The starting design was an 84-residue minibinder against the Fic-like C-terminal domain-containing protein from Bacteroidales, and it lay with one of its strands paired along a strand of the target.

Target sequence: MRNQSLQTAQIPPHHYPTTDTVTDTVTDTVADTVKALLEVMGDRIMSRSEIMQELGLKHKTHFLESYLNPAIQLGLIEPTKKPNHPRQKYRQKKSKI

Starting binder sequence: QLEFVSARASQDGDRMTLIPEYRDKNGRRYRERFDFNVPGKSIKDIDEVVFNFVNDRPQATILFGNGIILLRSGIKESELPPIQ

In silico complex, binder last:
């Protein structure tokens, strides 16, 4: 039992307000492709096809696997419409330093 | 639910610390702390840091000039203690 009493029983070994940071290092290839995607997007709201055209990419699977999905998974871009919207558009996330 | 407000960054040798501060709809403030090793990198090498929540956990993505690091909190946003 925990409260403001004057006498306390044995305290468990650890009461952590600790946060264990999990660190993932992104490969240089993925970092390069994600940065290229961010550069072409800027502050614009863009569809997948618009982003692909600005990147000069023609292969949708390559674009999704190497550019778009990594950028989403890293939390760097976000959809602007509900999930599975047929005309989905994306923008960069704005919670920055 | 929590909204990002600001962050502090500091470095001691290879060890970097990021401390984002958040606010709820009532104005109450919350803080997370990311401590990690970044050998051979410096705060001035950071191009951007983006703070977000994924699976209800605080996250930070650091864009360095030559790389990206993803940081994930070990606790959920509902477990963050409020600032006094």
């Amino acid at each position: 039992m925990r409260n403001q009493s004057l006498q306390t029983a044995q305290i468990p070994p650890h009461h952590y307000p600790t946060t264990d940071t999990v660190t993932d290092t992104v490969t240089d290839t993925v970092a390069d492709t994600v940065k290229a995607l961010l550069e072409v997007m800027g502050d614009r709201i863009m569809s997948r096809s618009e982003i692909m055209q600005e990147l000069g990419l023609k292969h949708k699977t390559h674009f999704l696997e190497s550019y778009l999905n990594p950028a989403i998974q890293l939390g760097l871009i976000e959809p602007t419409k509900k999930p599975n919207h047929p005309r989905q558009k994306y923008r960069q996330k704005k919670s920055k330093i | 639910q929590l909204e990002f407000v600001s962050a502090r960054a500091s470095q001691d040798g290879d060890r970097m610390t990021l401390i984002p501060e958040y606010r709820d709809k009532n104005g109450r403030r919350y803080r997370e702390r990311f401590d990690f090793n970044v050998p051979g990198k410096s705060i001035k090498d950071i191009d951007e840091v983006v703070f977000n929540f994924v699976n209800d956990r605080p996250q930070a993505t650091i864009l360095f000039g030559n790389g990206i690091i993803l940081l994930r909190s070990g606790i959920k946003e509902s477990e963050l203690p409020p600032i006094q």

Binder I68, L70, R72 and G74 made backbone hydrogen bonds with target V26, D24, V22 and D20, respectively. A second binder strand, around positions 48 to 52, met the target's C-terminal tail, while binder T61 and L63 rested on target L76. All structures and outcomes described here were predicted by computation, and none was checked in the laboratory.

Round 1 changed the binder's F to K at position 51 and S to P at position 73, and the variant ranked far worse. F51 had packed against target I97 and bonded through its backbone to target S95, whereas S73 only grazed target D20. The variant could not be placed on the target with confidence. Either the lost aromatic ring or the backbone restriction of proline could have been responsible.

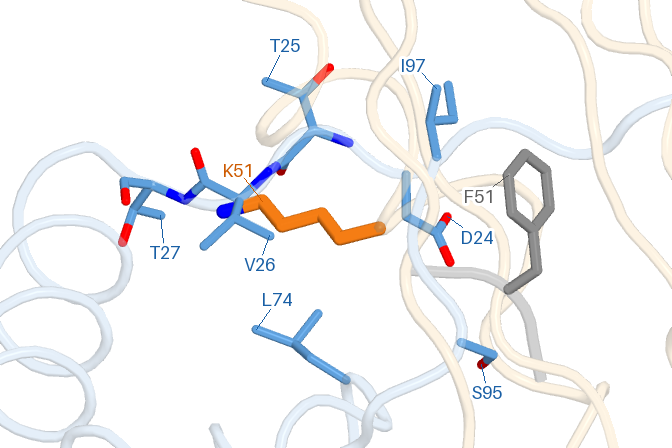
F to K at position 51, overlaid on the earlier pose near target S95 and I97, with the old side chain gray, the new one orange and target residues blue. Throughout, dashed lines are the polar contacts of just the one model drawn; the text counts only contacts that most of the models share.

In round 2, E to V at position 32 with F to M at position 34 was far inferior by the score. Binder E32 had hydrogen-bonded to target T19, and binder F34 had leaned on target T21. Valine cannot make that side-chain bond and methionine lacks a flat ring, but with no reliable pose the two effects could not be separated.

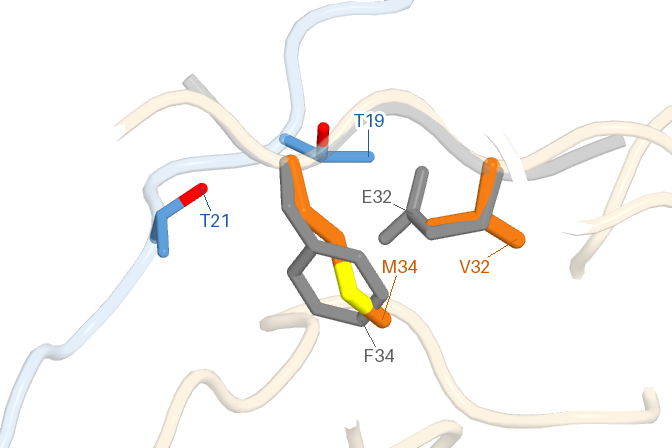
E to V at position 32 and F to M at position 34, overlaid on the earlier pose beside target T19 and T21.

Round 3, G to E at position 74, was expected to reduce affinity. The glycine's backbone bond to target D20 disappeared, and the glutamate scarcely reached that residue. This loop may rely on glycine's flexibility, and an acid beside an aspartate could also be repelled.

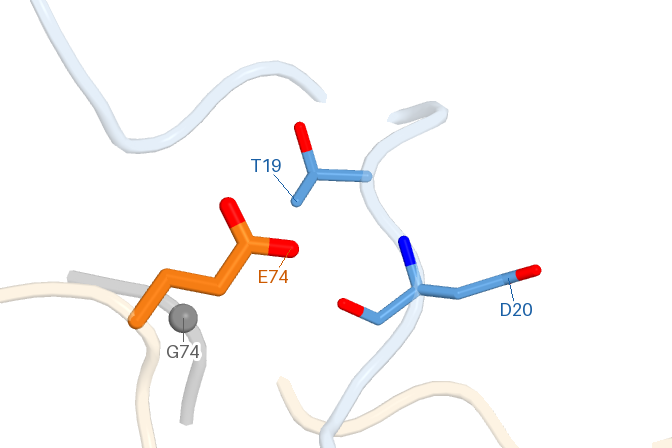
G to E at position 74, with target T19 and D20.

Round 4 paired E to Y at position 48 with I to L at position 75 and ranked much worse, leaving no dependable pose. Binder E48 had formed a salt bridge with target K96, which tyrosine cannot do. Binder I75 had packed on target T19, and leucine branches differently. Neither substitution could be blamed individually.

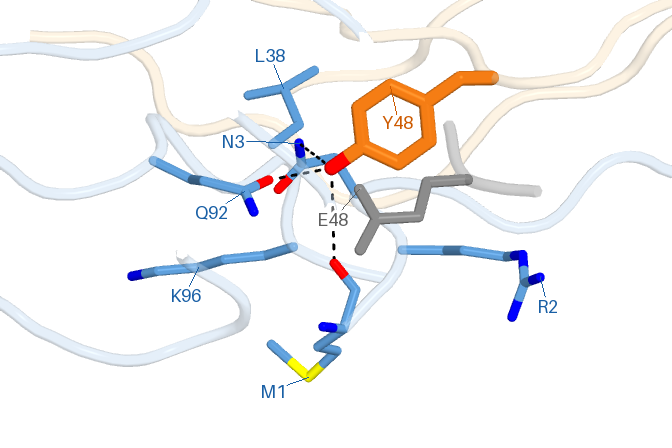
E to Y at position 48, with target L38, Q92 and K96.

S to Q at position 73, in round 5, was expected to reduce affinity sharply. The serine had hardly touched target D20, so its contacts did not explain why the modelled complex became uncertain. Proline had also fared badly here, though in a pair, so the loop may need a small, adaptable residue.

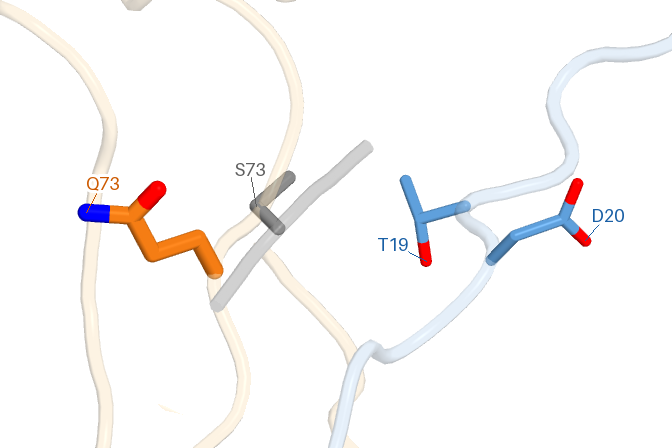
S to Q at position 73, overlaid on the earlier pose near target T19 and D20.

Round 6 combined F to A at position 51 with G to K at position 74, and was greatly inferior by the score. No trustworthy pose emerged. Alanine removed the ring that had covered target I97, while lysine replaced the glycine bonded to target D20. Either could have mattered, although lysine offered no charge repulsion to blame.

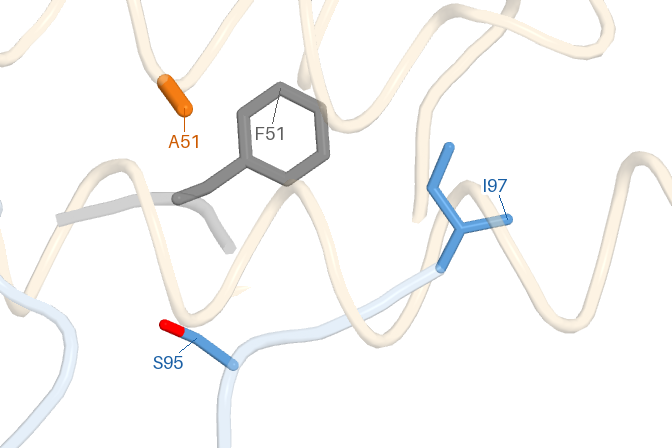
F to A at position 51, overlaid on the earlier pose with target S95 and I97.

Round 7 made the single substitution F to R at position 51, which ranked far worse and gave no clear placement. Together with the lysine and alanine variants, this suggested that the site beside target I97 called for a large hydrophobic side chain.

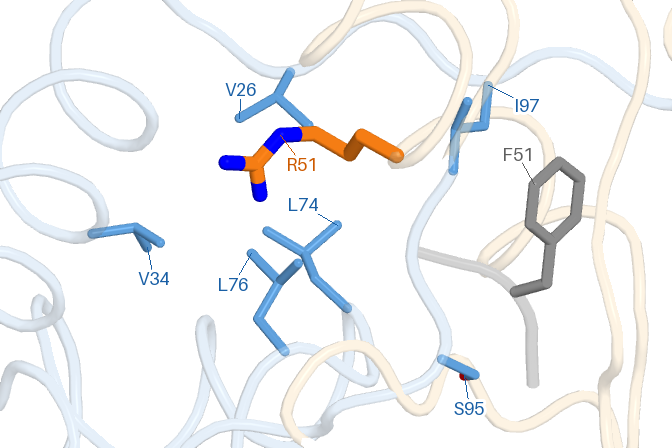
F to R at position 51, overlaid on the earlier pose among target L74, L76, S95 and I97.

For round 8, I to S at position 68, a large reduction in affinity was expected. The isoleucine had nestled against target V26, A31, V34, K35 and L74. Small, polar serine probably left this mostly nonpolar patch unfilled, and the binder's position became uncertain.

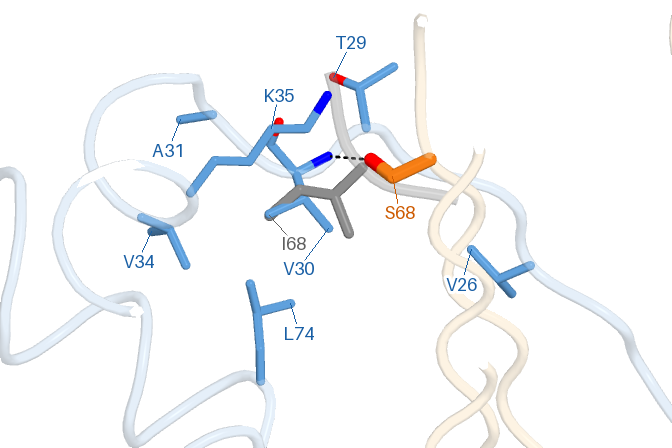
I to S at position 68, with target V26, A31, V34, K35 and L74.

L to I at position 70, in round 9, was far inferior by the score. The leucine had paired its backbone with target D24 and packed on target L74; the variant had no convincing pose. Isoleucine is equally large but branches nearer the backbone, so shape seemed to matter here.

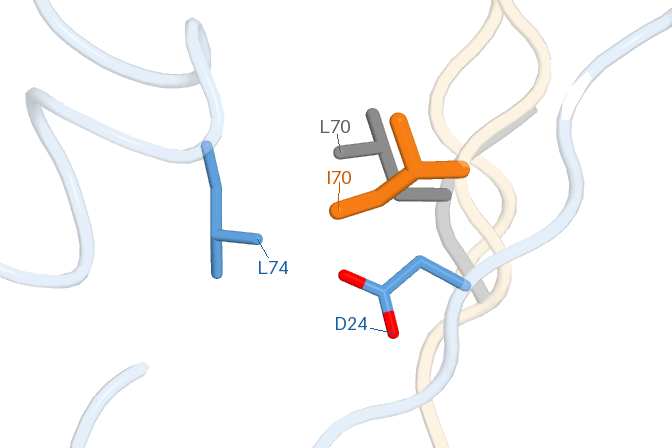
L to I at position 70, with target D24 and L74.

Round 10 took L to A at position 71 and ranked worse. Packing on target T21 and T23 gave way to a backbone bond with target T23. The binder shifted, its F34 and D35 letting go of target T21 and its G65 of target K35. New contacts from binder N52 and Q59 apparently did not compensate.

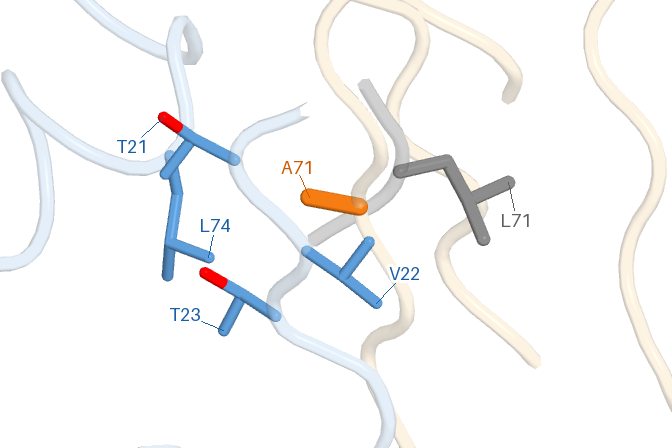
L to A at position 71, with target T21, V22 and T23.

In round 11, E to M at position 48 was expected to reduce affinity. The salt bridge to target K96 was lost, and methionine merely brushed target L38, Q92 and K96. The pose moved, separating binder F34 and D35 from target T21 and binder L70 from target L74. A polar side chain seemed better suited to the lysine-rich tail.

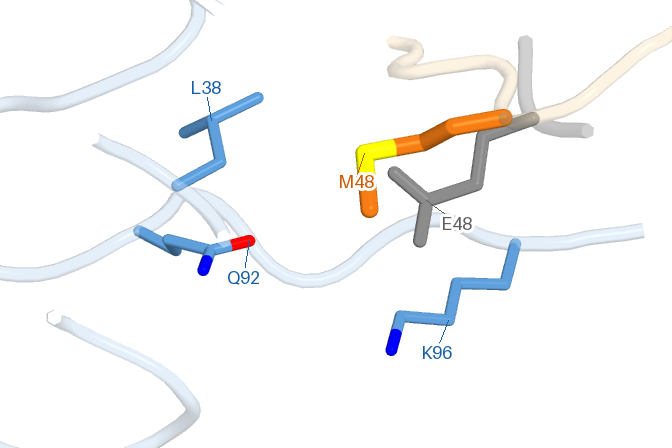
E to M at position 48, with target L38, Q92 and K96.

Round 12, F to W at position 4 with I to P at position 68, ranked much worse and yielded no reliable complex. Tryptophan enlarged a side chain that had rested on target S95. Proline lacks isoleucine's reach and the backbone NH used in strand pairing, making it a plausible but unproven cause.

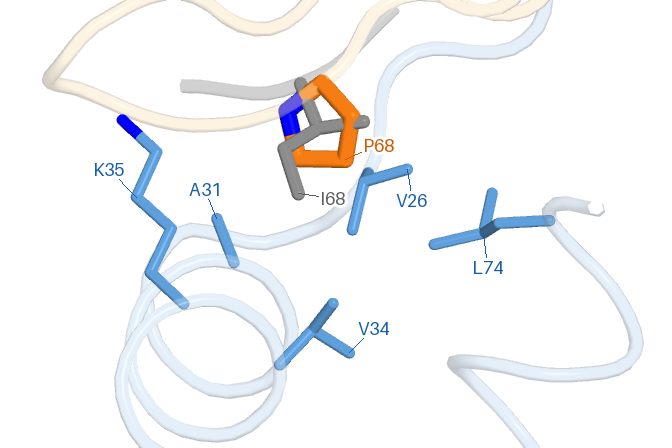
I to P at position 68, overlaid on the earlier pose among target V26, A31, V34, K35 and L74.

R to Y at position 72, in round 13, was superior by the score and became the working design. Tyrosine gave up the salt bridge with target D24, kept the backbone bond to target V22, and packed on target P12 and Y16. As the pose shifted, binder R57 reached target Y16 and binder N52 bonded to target K93. The new packing may have outweighed the lost charge pair. The bond between binder G74 and target D20 also went, so it was evidently dispensable in this pose.

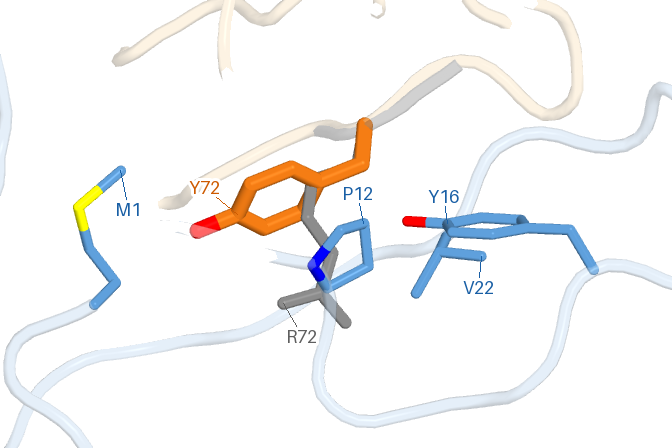
R to Y at position 72, with the old binder overlaid on the new pose near target P12, Y16 and V22.

Round 14 introduced E to N at position 48 and Y to Q at position 72, ranking worse than the working design. Binder E48 by then only skimmed the tail, and asparagine gained a bond to the backbone of target K93. Glutamine retained the pairing with target V22 but lost target P12 and Y16, and binder R57 also left Y16. Removal of the ring was the likelier cost, though it was not tested alone.

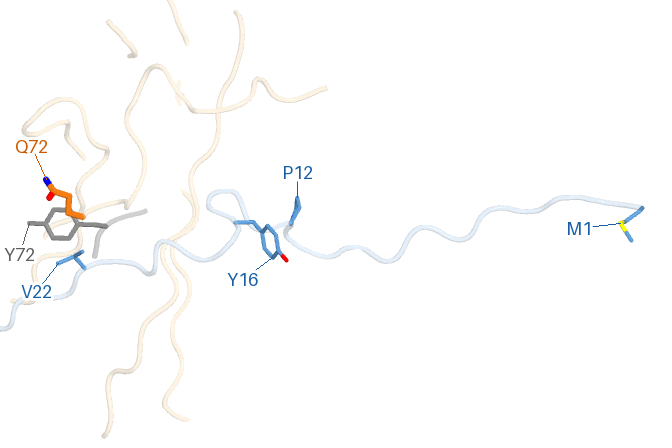
Y to Q at position 72, with target P12, Y16 and V22.

In round 15, N to D at position 52 with G to W at position 67 was expected to reduce affinity greatly. Binder N52 had bonded to target K93 and the backbone of target G75, and aspartate cannot donate such a bond to a carbonyl. Tryptophan added bulk near target A31 and K35. Without a credible pose, either explanation remained open.

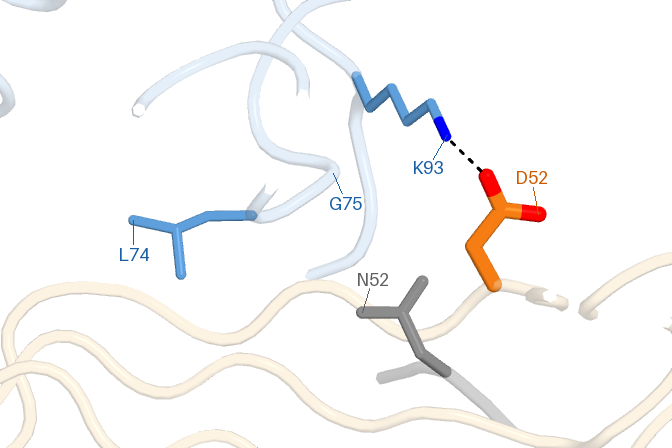
N to D at position 52, with target L74, G75 and K93.

Round 16 joined E to N at position 48 with V to T at position 50; the pair ranked better, and both were carried forward. Asparagine again bonded to the backbone of target K93. Threonine, shaped like valine but bearing a hydroxyl, kept the packing on target L76 and K93 and added a bond to the backbone of target G75, which binder N52 relinquished. Binder L63 also left target L76. The new bonds may have helped, but neither substitution was isolated.

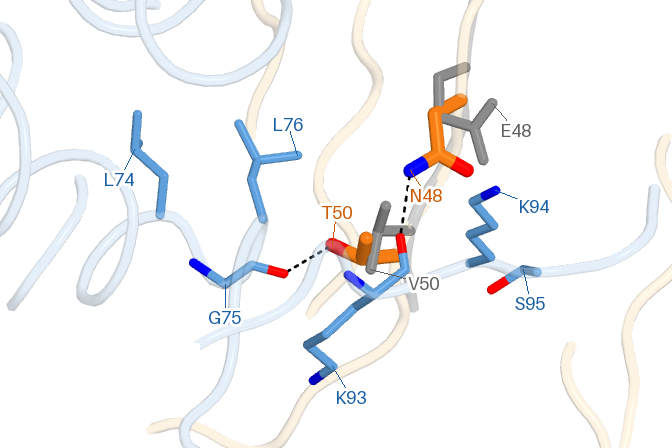
V to T at position 50 and E to N at position 48, with target G75, L76 and K93.

Round 17, A to Y at position 7 with I to V at position 68, was far inferior to the working design by the score. Tyrosine packed on target S95 and I97, where alanine had made little contact. Valine formed a backbone bond with target V26 but lost isoleucine's packing on target V26, A31 and V34, and the pose shifted. An underfilled patch would fit the serine and proline results, although tyrosine may have contributed.

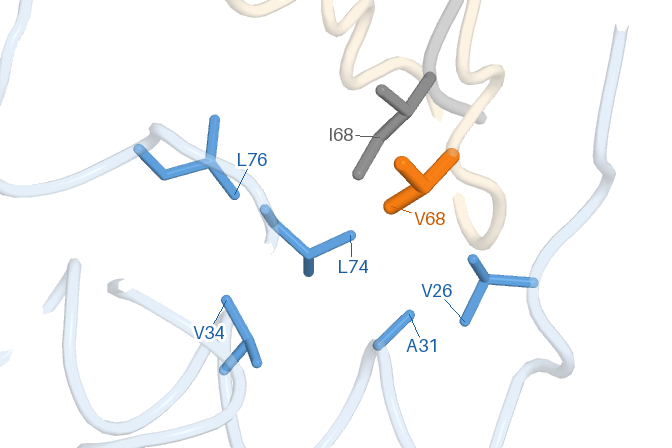
I to V at position 68, with target V26, A31 and V34.

The best design overall came from round 16 and carried N48, T50 and Y72. It ranked far better than the start, and its interface was predicted with confidence.

Final binder sequence: QLEFVSARASQDGDRMTLIPEYRDKNGRRYRERFDFNVPGKSIKDIDNVTFNFVNDRPQATILFGNGIILLYSGIKESELPPIQ

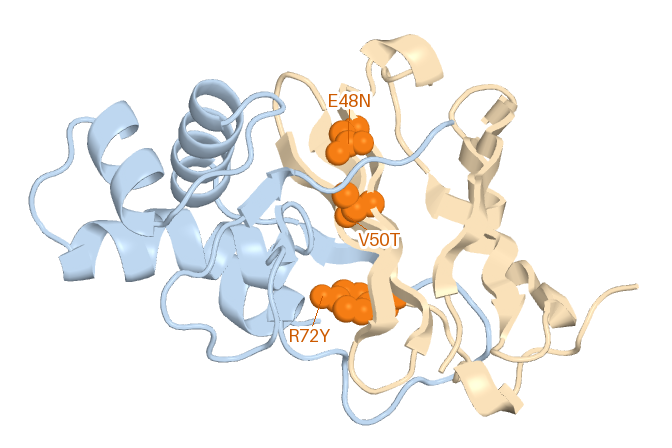
The whole final complex, with the target pale blue, the binder pale orange and side chains that differ from the start as orange spheres.

For this target, the predictions favored a binder strand paired with target V22 and D24 and supported by well-fitted hydrophobic side chains: isoleucine at 68 against target V26, A31 and V34, leucine at 70 against target L74, and leucine at 71 over target T21 and T23. Tyrosine was preferred at 72, although its packing on target P12 and Y16 did not persist in the final model. Toward the tail, they favored phenylalanine at 51 against target I97, and the small polar pair N48 and T50 bonding to the backbone of target K93 and G75. They argued against shrinking 68 or 71, changing the branching at 70, placing a charge at 51, or enlarging the loop residues S73 and G74.